The target is a pullulanase from Succinivibrionaceae, or possibly one domain of it.

Target sequence: MNSTKKMMITSVAAVFLLSSCSSNNAPVASLVPGGFSINEKAVYLRGEMNDYEVSESYRLRKDDEDTYCTVATLRADWAPYKFKFADADWSDGSNFGYRNPPGILHEGSAPVELSANSKFEEISFYPKSDGVYRFCLIKDDNRFFASVQKTSHRSLLSMAQLMKLSKAN

Its binding site combines a helical stretch from His153 to Lys167 with strands bearing Thr73 and Val132, along with the charged residues Arg75, Asp77 and Asp130. The binder is an antibody Fv, numbered sequentially along each chain.

Starting design: VH: EVQLQESGPGLVKPSQSLSLTCTVTGYSIDDYDMLNWLRQLPGNKLEWMGYIFLFDITLYNPSLKRRISITRDTSKNQFFLQLNSVTTEDTATYYCARSEYDDGPTKMYWGQGTSVTVSS VL: DIQMTQTTSSLSASLGDRVTISCRASQDIDDELNWYQQKPDGTVKLLIYYADNLESGVPSRFSGSGSGTDYSLTISNLDQDDIATYFCQQDEDFPLTFGGGTKLEIK

Here is the predicted structure of the unmutated complex.
Amino acid sequence: MNSTKKMMITSVAAVFLLSSCSSNNAPVASLVPGGFSINEKAVYLRGEMNDYEVSESYRLRKDDEDTYCTVATLRADWAPYKFKFADADWSDGSNFGYRNPPGILHEGSAPVELSANSKFEEISFYPKSDGVYRFCLIKDDNRFFASVQKTSHRSLLSMAQLMKLSKAN
Amino acid sequence: EVQLQESGPGLVKPSQSLSLTCTVTGYSIDDYDMLNWLRQLPGNKLEWMGYIFLFDITLYNPSLKRRISITRDTSKNQFFLQLNSVTTEDTATYYCARSEYDDGPTKMYWGQGTSVTVSS
Amino acid sequence: DIQMTQTTSSLSASLGDRVTISCRASQDIDDELNWYQQKPDGTVKLLIYYADNLESGVPSRFSGSGSGTDYSLTISNLDQDDIATYFCQQDEDFPLTFGGGTKLEIK
Repeated sequence: MNSTKKMMITSVAAVFLLSSCSSNNAPVASLVPGGFSINEKAVYLRGEMNDYEVSESYRLRKDDEDTYCTVATLRADWAPYKFKFADADWSDGSNFGYRNPPGILHEGSAPVELSANSKFEEISFYPKSDGVYRFCLIKDDNRFFASVQKTSHRSLLSMAQLMKLSKAN
Repeated sequence: EVQLQESGPGLVKPSQSLSLTCTVTGYSIDDYDMLNWLRQLPGNKLEWMGYIFLFDITLYNPSLKRRISITRDTSKNQFFLQLNSVTTEDTATYYCARSEYDDGPTKMYWGQGTSVTVSS
Repeated sequence: DIQMTQTTSSLSASLGDRVTISCRASQDIDDELNWYQQKPDGTVKLLIYYADNLESGVPSRFSGSGSGTDYSLTISNLDQDDIATYFCQQDEDFPLTFGGGTKLEIK
């Protein structure tokens, strides 16, 4: 059933942090290979884009103060994509889903508030076009939010450039 | 000297899949390489088809309507194009290319090109 | 998609001439513009990247210029080896797109 989606989904973990003023409202890209953890547990993007896989490619990484992101390739004709941010074991305190229904994100939507003790509250995201999308968990004091934005070409290249330099050194 | 060489069948029937291989010599490809497929349609129409990149992330030209798949095998120093459900409008010269992005802007270094005809 | 336009599809000139090939983008591409040379045998080589940077090994009689939406490739002192089709390509946004090409012939 979802085998076609699996053929489209790639294992990518990246953080964009180079410019807050990019022309496409894309986040600043930065290579931040370190992971995001809650209670010493790594937190991942887990959803239909990756069959809920636990993988370093989908681990959330620091993008900015209190913002933790990763990327995934999405197809517009497969919308919506259901997802959560969660640790490998779906543990209380690190299993993030929407706090209040309906848990829907469109491009340009305000962030969706999350509960860290979710069970079935998957967020639905509707990409408008094929491309690479940046999925972010945002921490604001004791509250958490999810946002999704399409990654610009320039931001993706800047991320890769920094990661390549980091690996070589 | 880095070289890219396309290979595959030169003739494919309509409704079948086109499969091409790009073999890289003089350079060992890894996960950080941006590896592209392009084609030149009749009338000098160059079209970027897509790439495979960091952590197998792929990005495809929307014009190809979900018919495209790009994969790679770094152990063989190769990457691949599959184009499904071909028609005569897919008759073209196909190129593979490696992008460099170390200086910020991207630059493509092209393979030799291989001619593919889609015909009954 | 960003459309790239080369209004001149073919150009005929004499050895030693100077020619200019124009390329226009449908929106500002912030100098993310490359020029490629395609020889008659189908071989494609990078000439200019980021609007005006000469690729290593390319003769200095090739130069690029322009900004915003309007870009040019200039070839000075035309040589027989310059018989080719020249393509501009934008690298600002996906999908990456090419101009329609300008075929250069030597009289």

Each step alters the parent, meaning the best design so far. All structures and outcomes here are model predictions, untested by experiment.

Step 1. Heavy-chain Ile57, in CDR-H2, rests against target Val132. What follows from swapping Ile57 to Asp?

Result: The swap is predicted to be severely damaging. The variant has no reliable binding pose, plausibly because a short, charged side chain is costly to bury against valine. The parent stays.

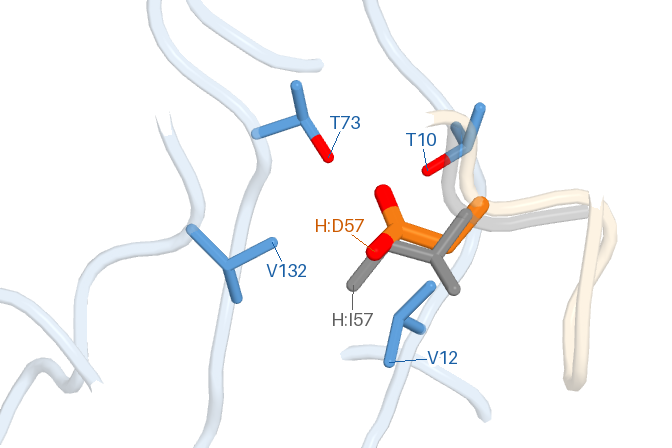
Heavy-chain Ile57 (gray) to Asp (orange), overlaid on the parent's pose, with target residues including Thr73 and Val132 in blue. Each close-up shows one of several predicted models, with close polar atoms joined by dashes; some don't hold up in repeat predictions, and the text doesn't count them.

Step 2. What about heavy-chain Ile57 to Leu?

Result: This is predicted to be strongly advantageous, and the variant becomes the parent. Where isoleucine met only target Val132, leucine also reaches Val71, Ala72 and Leu156, bridging strands and helix. Moving the side chain's branch one carbon outward seems to suit this hydrophobic patch. The antibody also shifts: heavy-chain Phe55 trades target Met163 for Glu56, and heavy-chain Met34 leaves target Leu157.

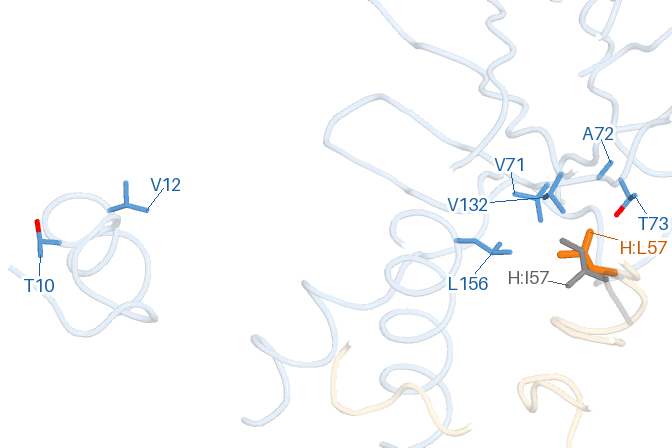
Heavy-chain Ile57 to Leu, with target Val71, Ala72, Val132 and Leu156.

Step 3. How does heavy-chain Phe55 to Leu, also in CDR-H2, fare?

Result: It is predicted to be tolerated, without gain, so the parent is kept. Phenylalanine touches target Glu56 and Ser57, while leucine retains only Ser57. The ring and its extra contact apparently contribute little.

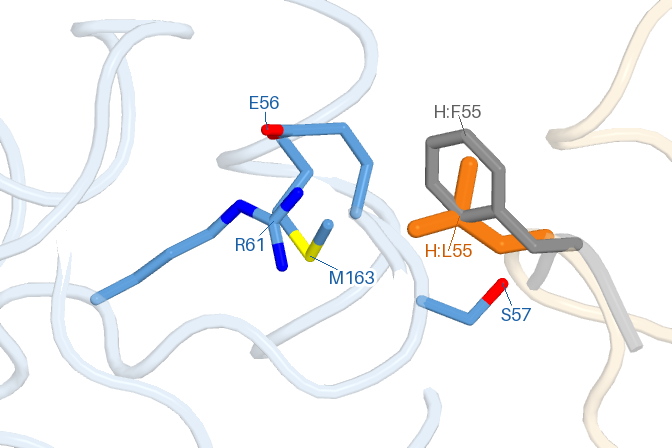
Heavy-chain Phe55 to Leu, with target Glu56, Ser57, Arg61 and Met163.

Step 4. What happens when heavy-chain Leu54 to Tyr and Leu59 to Val are combined in CDR-H2?

Result: The pair is predicted to be tolerated, about level with the parent, and is not carried forward. Tyr54 covers the same target residues as leucine: Leu156, Ala160 and Met163. The shorter Val59 keeps target Val132 but loses Gly131. Among other adjustments, heavy-chain Tyr51 gains a hydrogen bond to target His153, and heavy-chain Leu57 loses target Val132. Gains and losses may cancel.

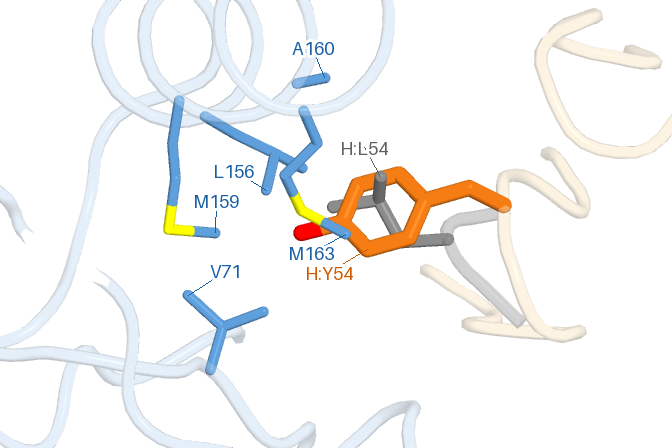
Heavy-chain Leu54 to Tyr, with target Leu156, Ala160 and Met163.

Step 5. What is the effect of heavy-chain Leu57 to Lys together with Tyr101 to Val in CDR-H3?

Result: Together they are predicted to be severely damaging, and both are dropped. No dependable pose emerges. In the parent, Leu57 occupies the hydrophobic patch and Tyr101 lies along target Leu157, Ala160, Gln161 and Lys164. Burying a charge or shrinking that aromatic surface could each be responsible.

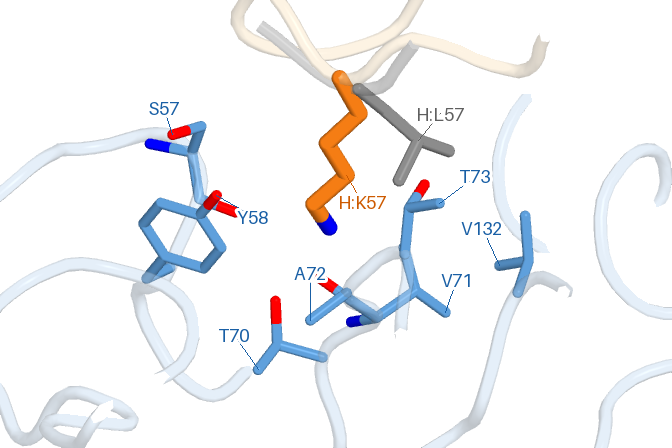
Heavy-chain Leu57 to Lys, overlaid on the parent's pose, with target Val71, Ala72 and Val132.

Step 6. Heavy-chain Tyr101 to Phe removes a hydroxyl group. How does the design respond?

Result: The swap is predicted to be damaging, so tyrosine stays. Phenylalanine keeps target Leu157, Ala160 and Gln161, including the backbone hydrogen bond to Gln161, but loses Lys164. Heavy-chain Phe55 also loses target Glu56. The hydroxyl may help the ring sit among the helix's polar residues.

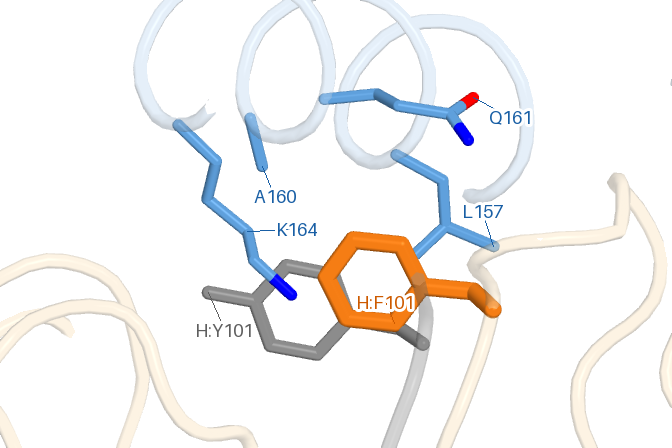
Heavy-chain Tyr101 to Phe, with target Leu157, Ala160, Gln161 and Lys164.

Step 7. What does heavy-chain Leu57 to Phe do?

Result: Phenylalanine is predicted to be severely damaging here, and leucine is retained. Leucine's contacts with target Val71, Ala72, Val132 and Leu156 give way to an uncertain pose. Hydrophobicity alone seems insufficient, as a large, rigid ring probably does not fit.

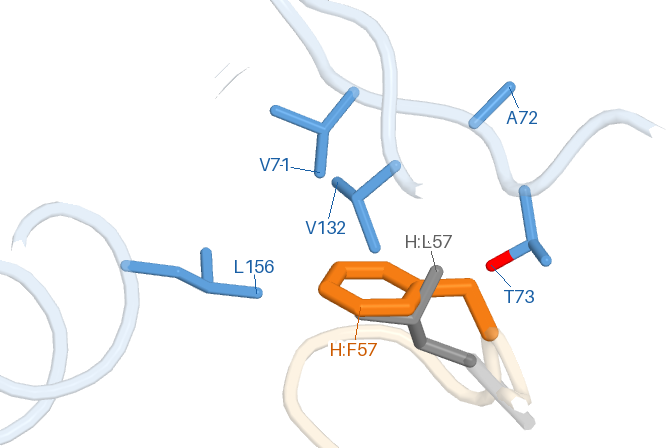
Heavy-chain Leu57 to Phe, with target Val71, Ala72, Val132 and Leu156.

Step 8. What comes of heavy-chain Tyr51 to Ile, in CDR-H2?

Result: This is predicted to be severely damaging, and the parent stands. Tyrosine only grazes target Val132 and Leu156, and isoleucine makes no lasting contact. Yet the antibody moves: heavy-chain Phe53 loses target Leu157 and Ala160, and heavy-chain Leu57 loses target Leu156. New contacts, including polar bonds from heavy-chain Tyr27 and Asp30 to target Lys164, do not compensate. Tyr51 may therefore hold its neighbours in position.

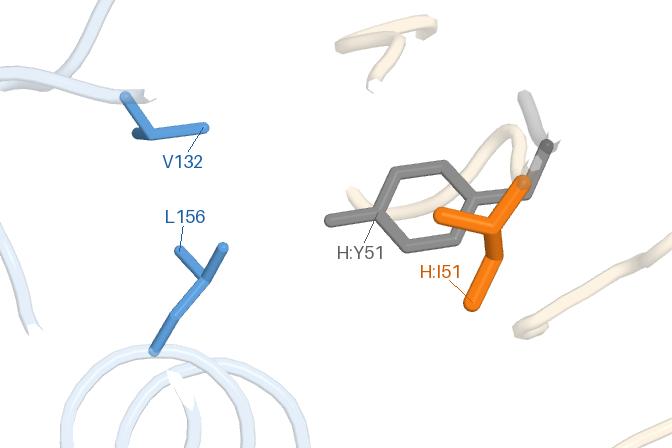
Heavy-chain Tyr51 to Ile, with target Val132 and Leu156.

Step 9. How does heavy-chain Asp103 to Tyr in CDR-H3 fare alongside light-chain Phe94 to Glu in CDR-L3?

Result: The combination is predicted to be advantageous, and both swaps enter the parent. Heavy-chain position 103 merely brushes target Gln161 before and after. Light-chain Glu94 keeps phenylalanine's contact with target His153 and adds a hydrogen bond, a natural pairing of carboxylate and imidazole.

As the pose adjusts, heavy-chain Met34 meets target His153 and Leu157, and light-chain Glu32 meets target Arg154. Heavy-chain Asp30, Phe55 and Leu57 lose their links to target Lys167, Glu56 and Leu156, respectively. The new hydrogen bond is a plausible contributor, but neither swap is tested alone.

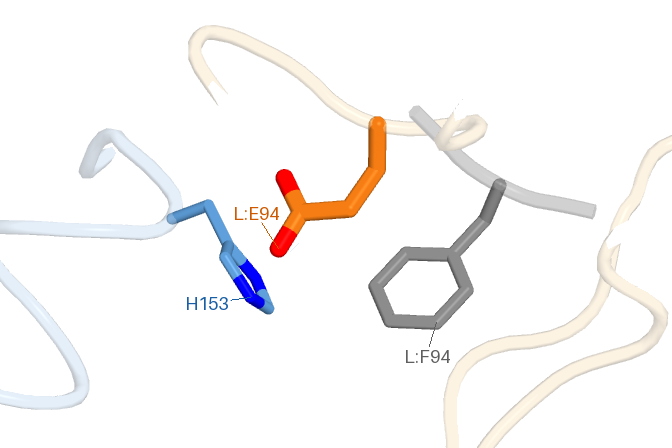
Light-chain Phe94 to Glu, with target His153.

Step 10. What follows from light-chain Tyr50 to Phe, in CDR-L2?

Result: The swap is predicted to be tolerated, making little difference, and is not adopted. A glancing contact with target Thr4 becomes an equally faint one with Lys5, suggesting that this hydroxyl has little to do at the interface.

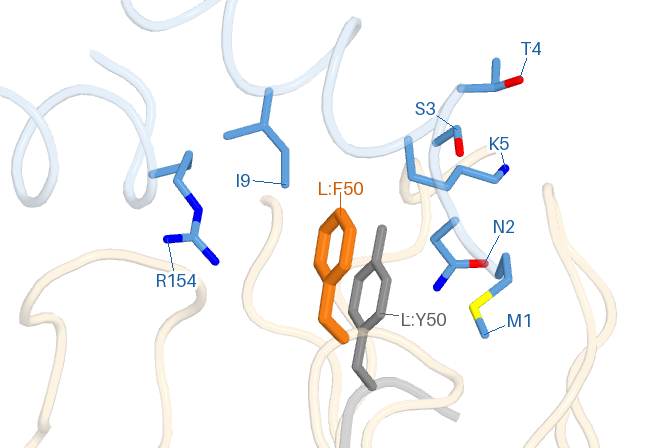
Light-chain Tyr50 to Phe, with target Asn2, Thr4 and Lys5.

Step 11. How does heavy-chain Tyr101 to Phe behave in the current parent?

Result: Again it is predicted to be damaging, and tyrosine remains. The ring keeps target Leu157 and Gln161 while exchanging Ala160 for Ser158. That exchange does not clearly explain the loss, but the same outcome in two parents suggests that the hydroxyl matters.

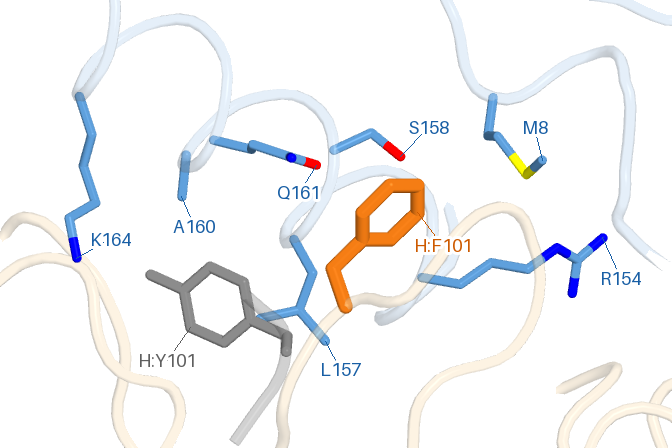
Heavy-chain Tyr101 to Phe, with target Leu157, Ser158, Ala160 and Gln161.

Step 12. What happens with heavy-chain Phe53 to Ala in CDR-H2 plus light-chain Leu96 to Lys in CDR-L3?

Result: The pair is predicted to be severely damaging and is discarded. The variant cannot be placed reliably on the target. In the parent, Phe53 covers target Leu156, Leu157 and Ala160, and Leu96 touches target His153. Alanine would strip away hydrophobic packing, and lysine might bury a charge, but their effects cannot be separated.

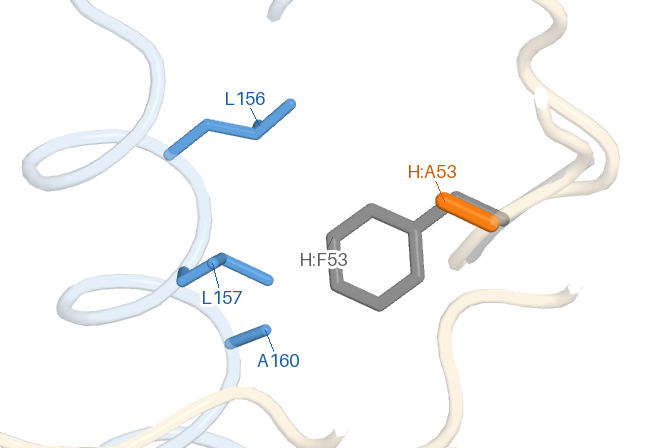
Heavy-chain Phe53 to Ala, overlaid on the parent's pose, with target Leu156, Leu157 and Ala160.

Step 13. What is the effect of heavy-chain Met34 to Ala, in CDR-H1?

Result: Alanine is predicted to be severely damaging, so methionine is kept. Methionine lies against target His153 and Leu157, whereas the variant finds no convincing pose. Shortening the side chain probably leaves a cavity beside the helix.

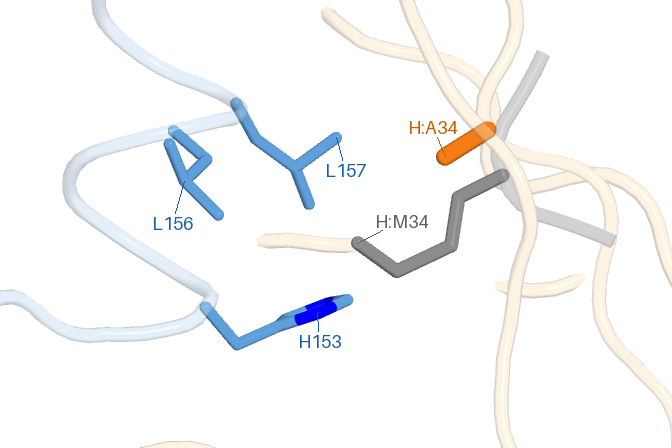
Heavy-chain Met34 to Ala, with target His153, Leu156 and Leu157.

Step 14. What does heavy-chain Pro105 to Glu, in CDR-H3, do?

Result: The swap is predicted to be advantageous and is carried forward. Neither residue touches the target consistently, so the benefit appears indirect. Heavy-chain Tyr101 gains a hydrogen bond to target Ser158, and light-chain Asp91 and Glu92 gain backbone hydrogen bonds to target Arg154, while light-chain Leu96 loses target His153. Removing proline's backbone constraint may let the loops settle differently.

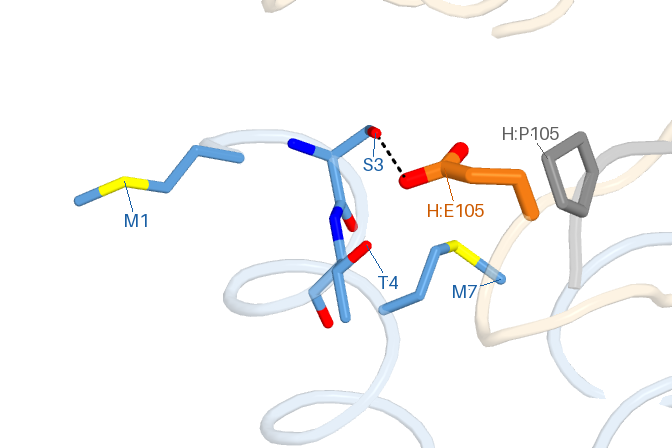
Heavy-chain Pro105 to Glu, with target Met1, Ser3, Thr4 and Met7.

This variant is the best overall and is predicted to be far better than the start. It carries heavy-chain Ile57 to Leu, Asp103 to Tyr and Pro105 to Glu, plus light-chain Phe94 to Glu.

Final design: VH: EVQLQESGPGLVKPSQSLSLTCTVTGYSIDDYDMLNWLRQLPGNKLEWMGYIFLFDLTLYNPSLKRRISITRDTSKNQFFLQLNSVTTEDTATYYCARSEYDYGETKMYWGQGTSVTVSS VL: DIQMTQTTSSLSASLGDRVTISCRASQDIDDELNWYQQKPDGTVKLLIYYADNLESGVPSRFSGSGSGTDYSLTISNLDQDDIATYFCQQDEDEPLTFGGGTKLEIK

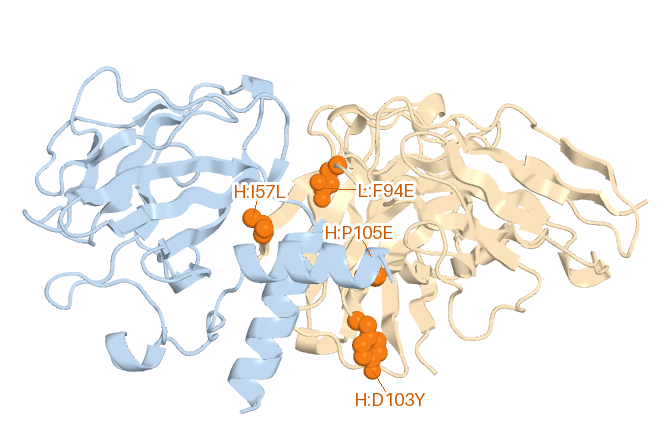
The final complex, with the target in pale blue, the binder in pale orange and side chains that differ from the start as orange spheres.

The predictions favor a closely fitted hydrophobic core. Heavy-chain position 57 does best with leucine against target Val71, Ala72, Val132 and Leu156. Heavy-chain Met34 and Phe53 supply nonpolar bulk around target Leu157, although Phe53 is never changed alone. Tyrosine is preferred over phenylalanine at heavy-chain 101, along the helix, and over isoleucine at heavy-chain 51, apparently as a support.

Around this core, the modelled interface favors polar and acidic partners: light-chain Asp91 and Glu94 for target His153, and light-chain Glu32 and Glu92 for target Arg154. Glutamate is also favored over proline at heavy-chain 105. Heavy-chain 54, 55 and 59 and light-chain 50 accept the swaps tried. The changes to avoid are a charge or a bulky ring at heavy-chain 57, a truncated side chain in the core, and loss of the heavy-chain Tyr101 hydroxyl.